Reshaping a nanobody against a Streptomyces DUF5753 protein

A valine on the face of a helix offers a hydrophobic foothold on the target, a DUF5753 domain-containing protein from Streptomyces. Nearby, a strand presents backbone groups for hydrogen bonding.

Target sequence: MELEAQARLIEEYAGQIVPGLVQTEDYARALFEKFDPKATLNEIEELVTARMSRQALLSADPPPDVSLILDEAVLQRSFGGPAVMRAQLARLVDLTLTPTTVVQVLPFEHGGTCFGRGNADVDDPRKGRSSGL

Starting nanobody: QVQLQESGGGLVQAGGSLRLTCALSERIDNLFAVGWFRQPPGKEREFVASLFWYVDITHYTDSVKGRFTISRDNAENTLYLQMNSLKTEDTAVYYCAAISLGSPLRRNDYDYWGQGTQVTVSS

This is the structural model for those sequences.
């Protein structure tokens, strides 16, 4: 049931891929194609459409407060090639320009590693850490 | 602890150009974002331009888009603001600012600030 008097807070952590709530269409398509290689083109487009439809949450009245915590690996894993990735990262930056969104990036030296800069989080996004497929 | 030092301000005629320089004590690629803000006379400080180092994504406030260009030189640890087609309303103290990788990124909530450099555009 609807809770109109209550502000909503959306908090997401992502270790490997951009959270689905803030994915661009082309980024989402690239992910579905990579992680579901047996899907037909029509099935991929249905998944993309469903992913984009869920993002209507961000346009609620009042809009939710959004807090995204991303491992640095999320910024470095490229899906769909350089242009798709650049557009996806630009979307994340655009979101930080709103008063209700904060993005925090956990550097490799603070993430799941004990070593200096450059080490990736060793968790495999395909083995049960929900990356949103 | 990032220290920032602006330079390159001065007096310029409307329609002219000026390049601001910001020297940083930290490598730019160790930062999440760097940017330029300005404070016009008698007004609050306002956003001008930002650069997110990872993929050189830039943002500009609408009033400067197409006229100003933010850029960087990693070898010199330097951030630039090229200001073309200057207008009298661009008169302000200009500040460079930075936010460390790992800090929460919120609109206009930068961690480190320079001392500012005056830009005066005469008609």
């Amino acid at each position: 049931m609807e809770l109109e008097a209550q502000a909503r807070l959306i908090e997401e952590y992502a270790g490997q891929i951009v959270p689905g709530l803030v994915q661009t269409e082309d980024y989402a398509r690239a992910l579905f194609e990579k992680f579901d290689p047996k899907a037909t083109l029509n099935e991929i487009e249905e998944l993309v459409t469903a992913r984009m439809s869920r993002q209507a949450l961000l346009s609620a009245d009042p809009p939710p407060d959004v807090s995204l915590i991303l491992d640095e690996a999320v910024l470095q894993r490229s899906f769909g090639g350089p242009a798709v990735m650049r557009a996806q990262l630009a979307r994340l930056v655009d979101l930080t320009l709103t008063p209700t969104t904060v993005v925090q990036v956990l550097p490799f030296e603070h993430g799941g590693t004990c070593f200096g800069r450059g080490n990736a989080d060793v968790d495999d996004p395909r083995k049960g850490r929900s990356s949103g497929l | 602890q990032v220290q920032l030092q602006e330079s390159g301000g001065g007096l310029v005629q409307a329609g002219g150009s000026l390049r601001l320089t910001c020297a940083l004590s930290e490598r730019i690629d160790n930062l999440f974002a760097v940017g330029w803000f300005r404070q016009p006379p008698g007004k609050e400080r306002e956003f001008v331009a930002s650069l997110f180092w990872y993929v050189d994504i830039t943002h500009y406030t609408d009033s400067v888009k197409g006229r100003f260009t933010i850029s960087r030189d990693n070898a010199e640890n330097t951030l630039y603001l090229q200001m073309n087609s200057l207008k009298t309303e661009d008169t302000a103290v200009y500040y460079c600012a930075a936010i460390s990788l790992g800090s929460p990124l919120r609109r206009n909530d930068y961690d480190y600030w320079g001392q500012g450099t005056q830009v005066t555009v005469s008609s």

Every structure and outcome here comes from computation, and none from experiment. Numbering runs sequentially along each chain, with no antibody scheme. Each step modifies the incumbent, the best design so far, and residues belong to the binder unless assigned to the target.

Step 1. The changes are I to V at position 57 in CDR2 and L to I at position 105 in CDR3. I57 rests against target L89, A90 and V93, while L105 touches target T96 and pairs backbones with target V103. The modelled interface improves, and both changes stay. V57 keeps only target A90, but I105 adds packing against target V103. Its branched side chain may suit the strand, though neither change is tested alone.

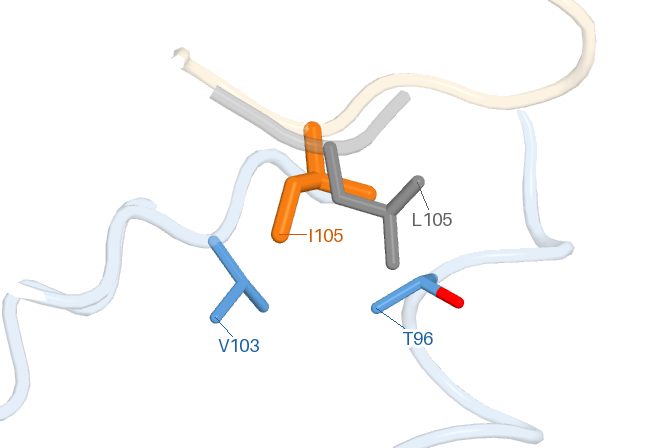
L to I at position 105 beside target T96 and V103, with the old side chain gray, the new one orange and target residues blue. In every panel, a dashed line is a polar contact in that particular model; the text counts only contacts that most of the models share.

Step 2. Y to I at position 54 comes with L to F at position 101. In the incumbent, Y54 hydrogen-bonds to target E72 and Q76 and leans on target L75, while L101 meets target E72, V105 and P107. The predicted effect is strongly negative, so the pair is dropped. No reliable pose emerges, leaving the cause unclear.

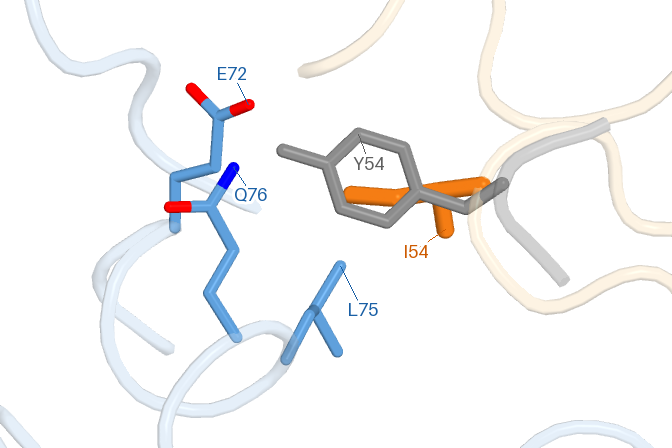
Y to I at position 54, overlaid on the earlier pose near target E72, L75 and Q76.

Step 3. Y to I at position 54 now accompanies N to G at position 108, which has no stable target contact. The result is computed to be about neutral, and the incumbent stands. I54 touches only target L75, and G108 makes no lasting contact. The tyrosine's hydrogen bonds therefore appear dispensable.

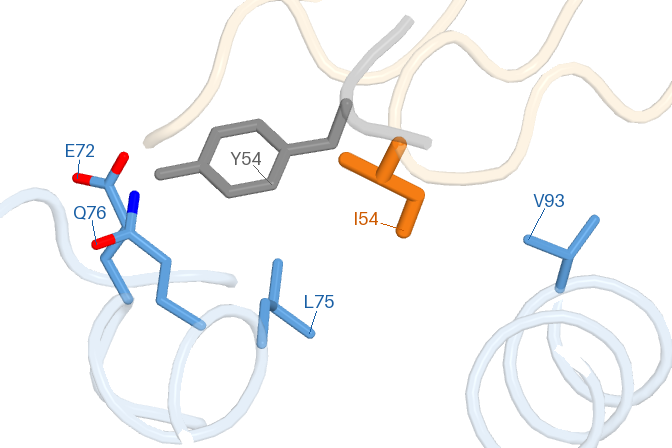
Y to I at position 54, with target E72, L75, Q76 and V93.

Step 4. This step combines N to S at position 30, W to V at position 53, Y to I at position 54 and L to F at position 101. N30 and W53 lack steady contacts, whereas Y54 and L101 both reach target E72. The set is computed to be favorable and is kept. I54 now meets target V93, and F101 covers target L75 and V105. F32 and V55 also gain target V93, and F52 gains target L97. Compared with step 2, the changes at 30 and 53 seem to help indirectly, perhaps by letting the loops settle differently.

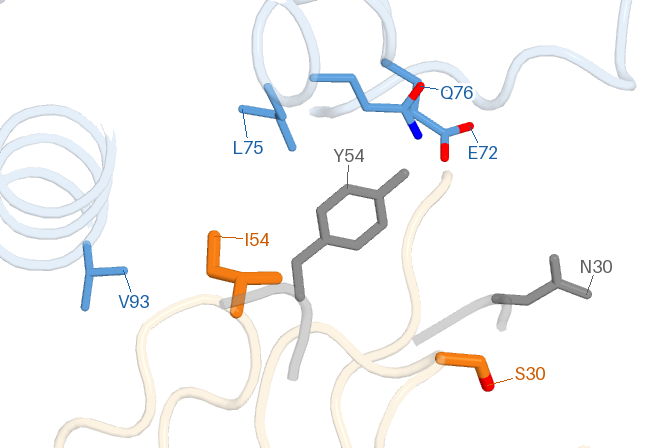
Y to I at position 54 and N to S at position 30, with target E72, L75, Q76 and V93.

Step 5. CDR3 receives G to S at position 102 and D to S at position 111. The G102 backbone hydrogen-bonds to target Q104 and V105, while D111 has no regular partner. The modelled interface improves greatly, giving a new incumbent. Neither serine holds a steady contact. I54 gains target L89, while V55 loses target V93 and H59 loses target L97. These contacts do not explain the gain.

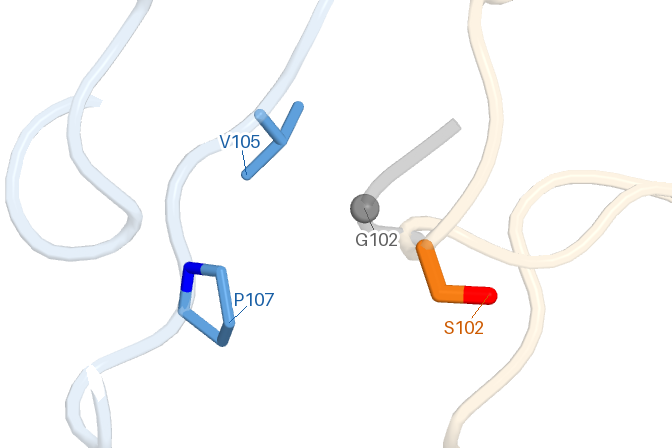
G to S at position 102, near target V105 and P107.

Step 6. The changes are F to N at position 32, F to S at position 52 and V to L at position 55. The phenylalanines together cover target V93, T96 and L97. V55 touches target L89 and A90, and its backbone bonds to target R86. The combination is computed to be highly unfavorable and is discarded. The binder has no dependable placement, plausibly because small polar side chains cannot replace aromatic rings on a hydrophobic helix face.

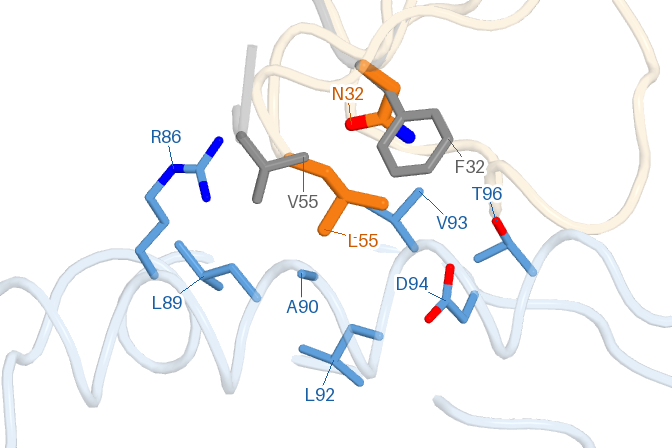
V to L at position 55 and F to N at position 32, overlaid on the earlier pose near target R86, L89, V93 and T96.

Step 7. F to L at position 32 is paired with N to G at position 108. F32 lies against target V93 and T96, and N108 has no persistent contact. The modelled interface deteriorates sharply, and neither change stays. With no trustworthy pose, one can only suggest that a smaller side chain and a more flexible CDR3 combine poorly in this background.

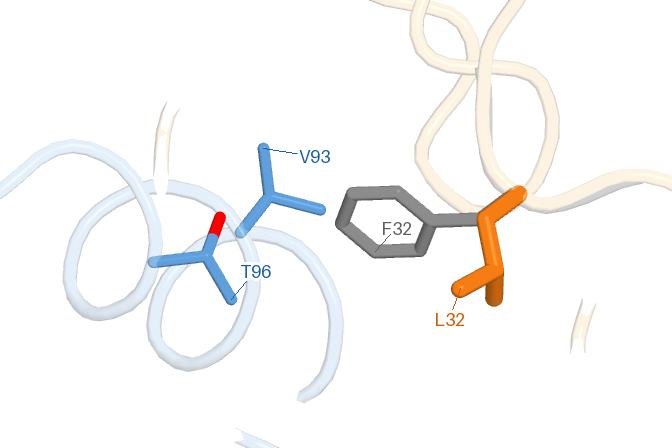
F to L at position 32, superimposed on the earlier pose beside target V93 and T96.

Step 8. S to N at position 103 joins I to L at position 105. S103 grazes target V103, while I105 contacts target T96 and V103. The predicted effect is severely negative, and the incumbent remains. The pose is uncertain. Since the starting design accommodates L105, suspicion leans toward the asparagine or the pairing.

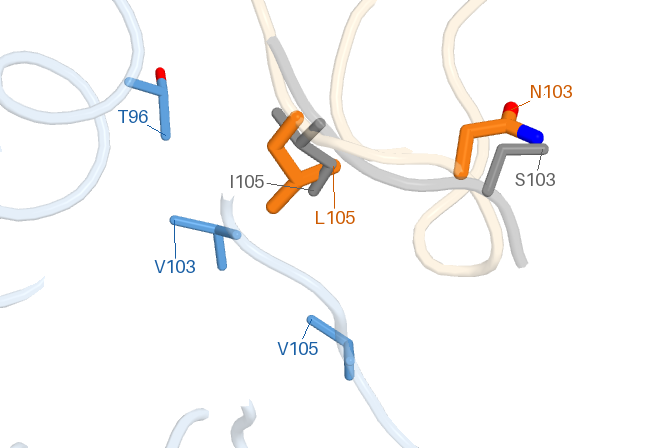
I to L at position 105 and S to N at position 103, overlaid on the earlier pose with target T96, V103 and V105.

Step 9. The changes are F to I at position 32, I to V at position 54, F to Y at position 101 and S to Y at position 103. F32 and I54 share target V93, F101 touches target L75 and V105, and S103 brushes target V103. Computed to be very unfavorable, the set is dropped. No convincing pose forms, and no single change can be blamed.

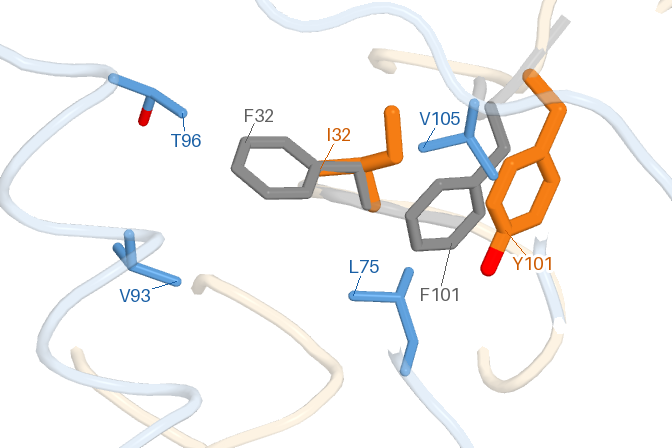
F to Y at position 101 and F to I at position 32, placed on the earlier pose with target L75, V93, T96 and V105.

Step 10. V to D at position 55 comes with R to T at position 107. V55 sits against target L89 and A90, while R107 pairs backbones with target T96 and lies along target L97 and P99. The modelled interface deteriorates greatly, so the incumbent holds. The variant cannot be placed reliably. Burying a carboxylate on nonpolar surface could be costly, as could losing arginine's reach.

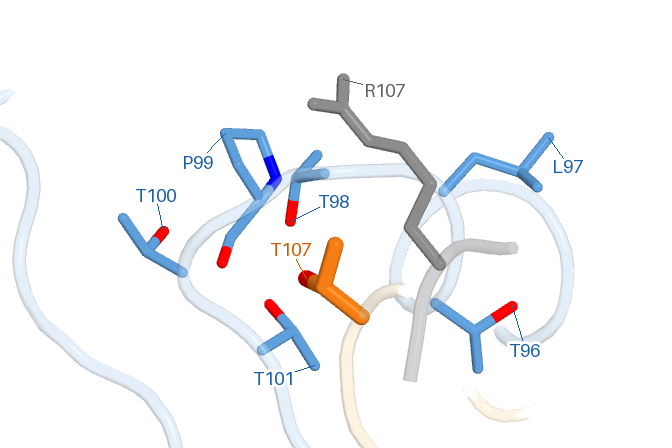
R to T at position 107, overlaid on the earlier pose near target T96, L97 and P99.

Step 11. CDR2 receives I to K at position 54 and V to T at position 57. I54 contacts target L89 and V93, and V57 skims target R86. The predicted effect is strongly negative, and both are discarded. There is no secure pose, possibly because charged lysine suits that hydrophobic patch poorly.

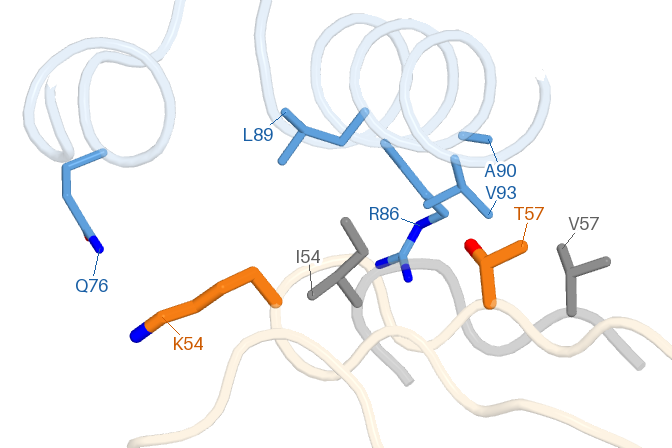
I to K at position 54 and V to T at position 57, with target R86, L89, A90 and V93.

Step 12. D to S at position 56 accompanies S to T at position 103. The old residues lightly touch target R86 and V103, respectively. The pair is computed to be unfavorable and is not kept. S56 still grazes target R86, T103 has no steady contact, and R107 gains target T98. Lost charge attraction to the target arginine may contribute.

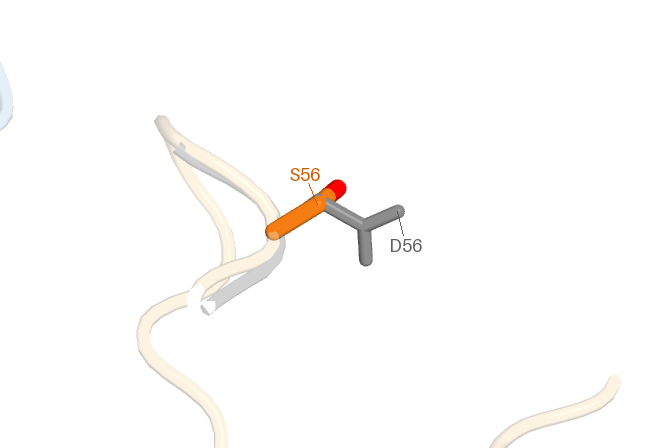
D to S at position 56, with no target residue close enough to draw.

Step 13. The changes are F to L at position 32, A to L at position 33 and S to G at position 102. F32 touches target V93 and T96, while the other two lack stable contacts. The predicted effect is positive, and all three are carried forward. The pose shifts: L32 meets target V105, and G102 again bonds to target Q104 and V105, though L33 has no steady partner. Framework F47 picks up target V93 and L97, F52 trades target L97 for L75, and I54 leaves target L89 and V93. This rearrangement may explain why L32 is accommodated here, unlike in step 7.

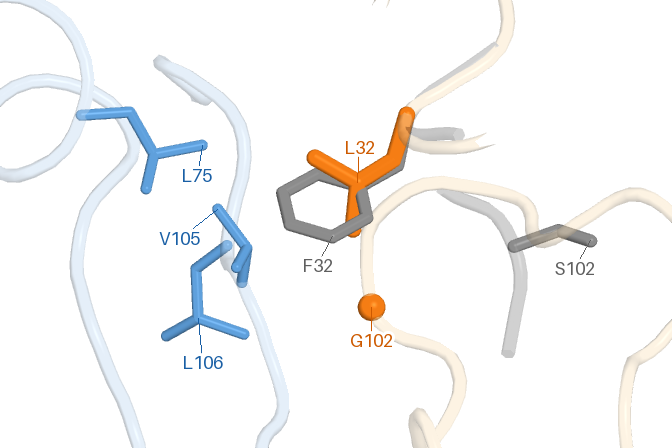
F to L at position 32 and S to G at position 102, with the old binder laid onto the new pose near target L75, V105 and L106.

Step 14. This step combines L to E at position 32, T to V at position 58, S to T at position 103 and R to K at position 107. L32 contacts target V105, and R107 holds target T96 and L97. T58 brushes target R86, as S103 does target V103 and Q104. The modelled interface deteriorates severely, and the set is rejected. No clear pose results, with the new charge beside target V105 one plausible cause.

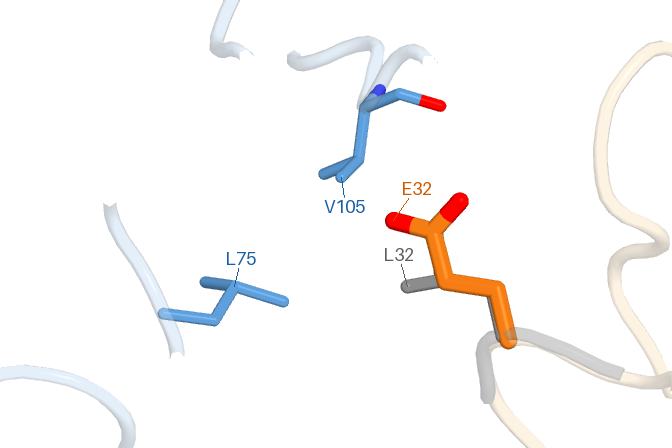
L to E at position 32, overlaid on the earlier pose beside target L75 and V105.

Step 15. The changes are V to L at position 55, S to V at position 103, R to K at position 106 and R to S at position 107. On the target, V55 touches Q76, S103 skims V103 and Q104, R106 meets V102, and R107 engages T96 and L97. The result is computed to be highly unfavorable, leaving the incumbent in place. L55 only grazes the target, whereas the CDR3 contacts persist and S107 adds a hydrogen bond to the target L97 backbone. Looser CDR2 packing or the loss of the arginines may be responsible.

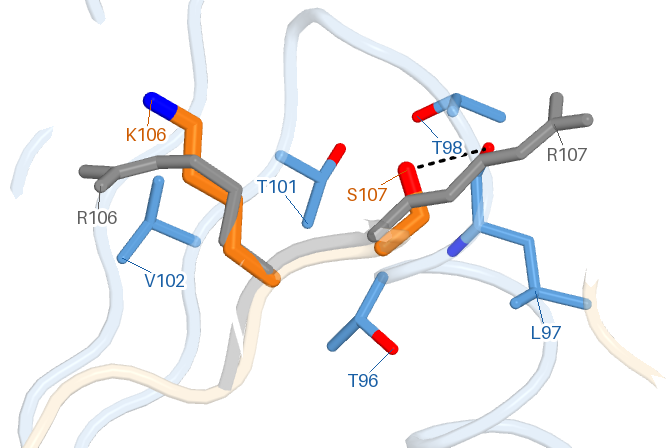
R to S at position 107 and R to K at position 106, with target T96, L97 and V102.

Step 16. F to Y at position 101 comes with I to L at position 105. F101 rests on target E72, V105 and P107, and I105 on target T96 and V103. The predicted effect is roughly neutral, so neither is adopted. Both new residues preserve those contacts and Y101 adds a hydrogen bond to target E72, but I54 loses target L75. Gain and loss may cancel.

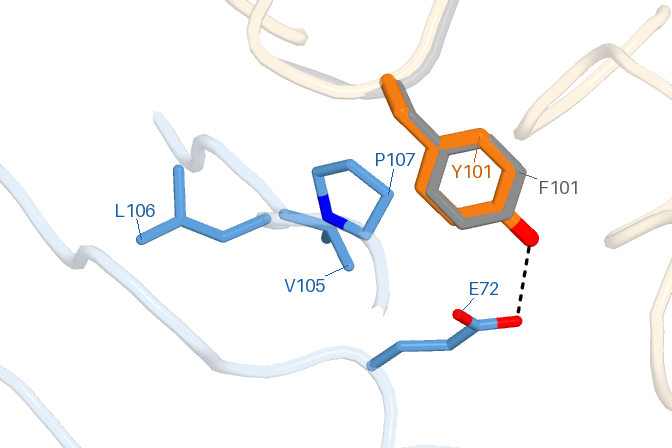
F to Y at position 101, with target E72, V105 and P107.

The best design is the incumbent from step 13, which also builds on steps 1, 4 and 5 and has a far better predicted interface than the start. It carries S30, L32, L33, V53, I54, V57, F101, I105 and S111, with position 102 back at glycine.

Final sequence: QVQLQESGGGLVQAGGSLRLTCALSERIDSLLLVGWFRQPPGKEREFVASLFVIVDVTHYTDSVKGRFTISRDNAENTLYLQMNSLKTEDTAVYYCAAISFGSPIRRNDYSYWGQGTQVTVSS

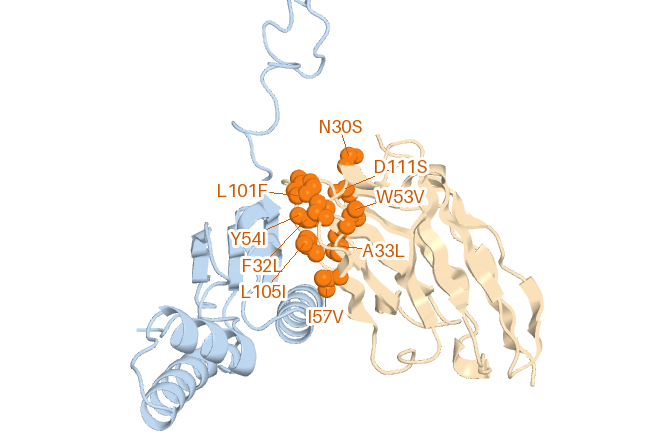
The final complex, with the target pale blue, the binder pale orange and side chains that differ from the start as orange spheres.

The predictions favor hydrophobic cover for the target's helices: aromatic F47 and F52 around target V93, aliphatic I54 and V55 near target Q76, and V57 on target L89, with H59 hydrogen-bonding to target D94. They also favor nonpolar L32 and an aromatic ring at 101 over target V105. The backbones of G102, I105 and R107 pair with target V105, V103 and T96, respectively, while R106 lies against target V102. Although the evidence comes from combined changes, the predictions argue against polar replacements at 32 and 52, charges at 54 and 55, enlarging S103 and replacing R107.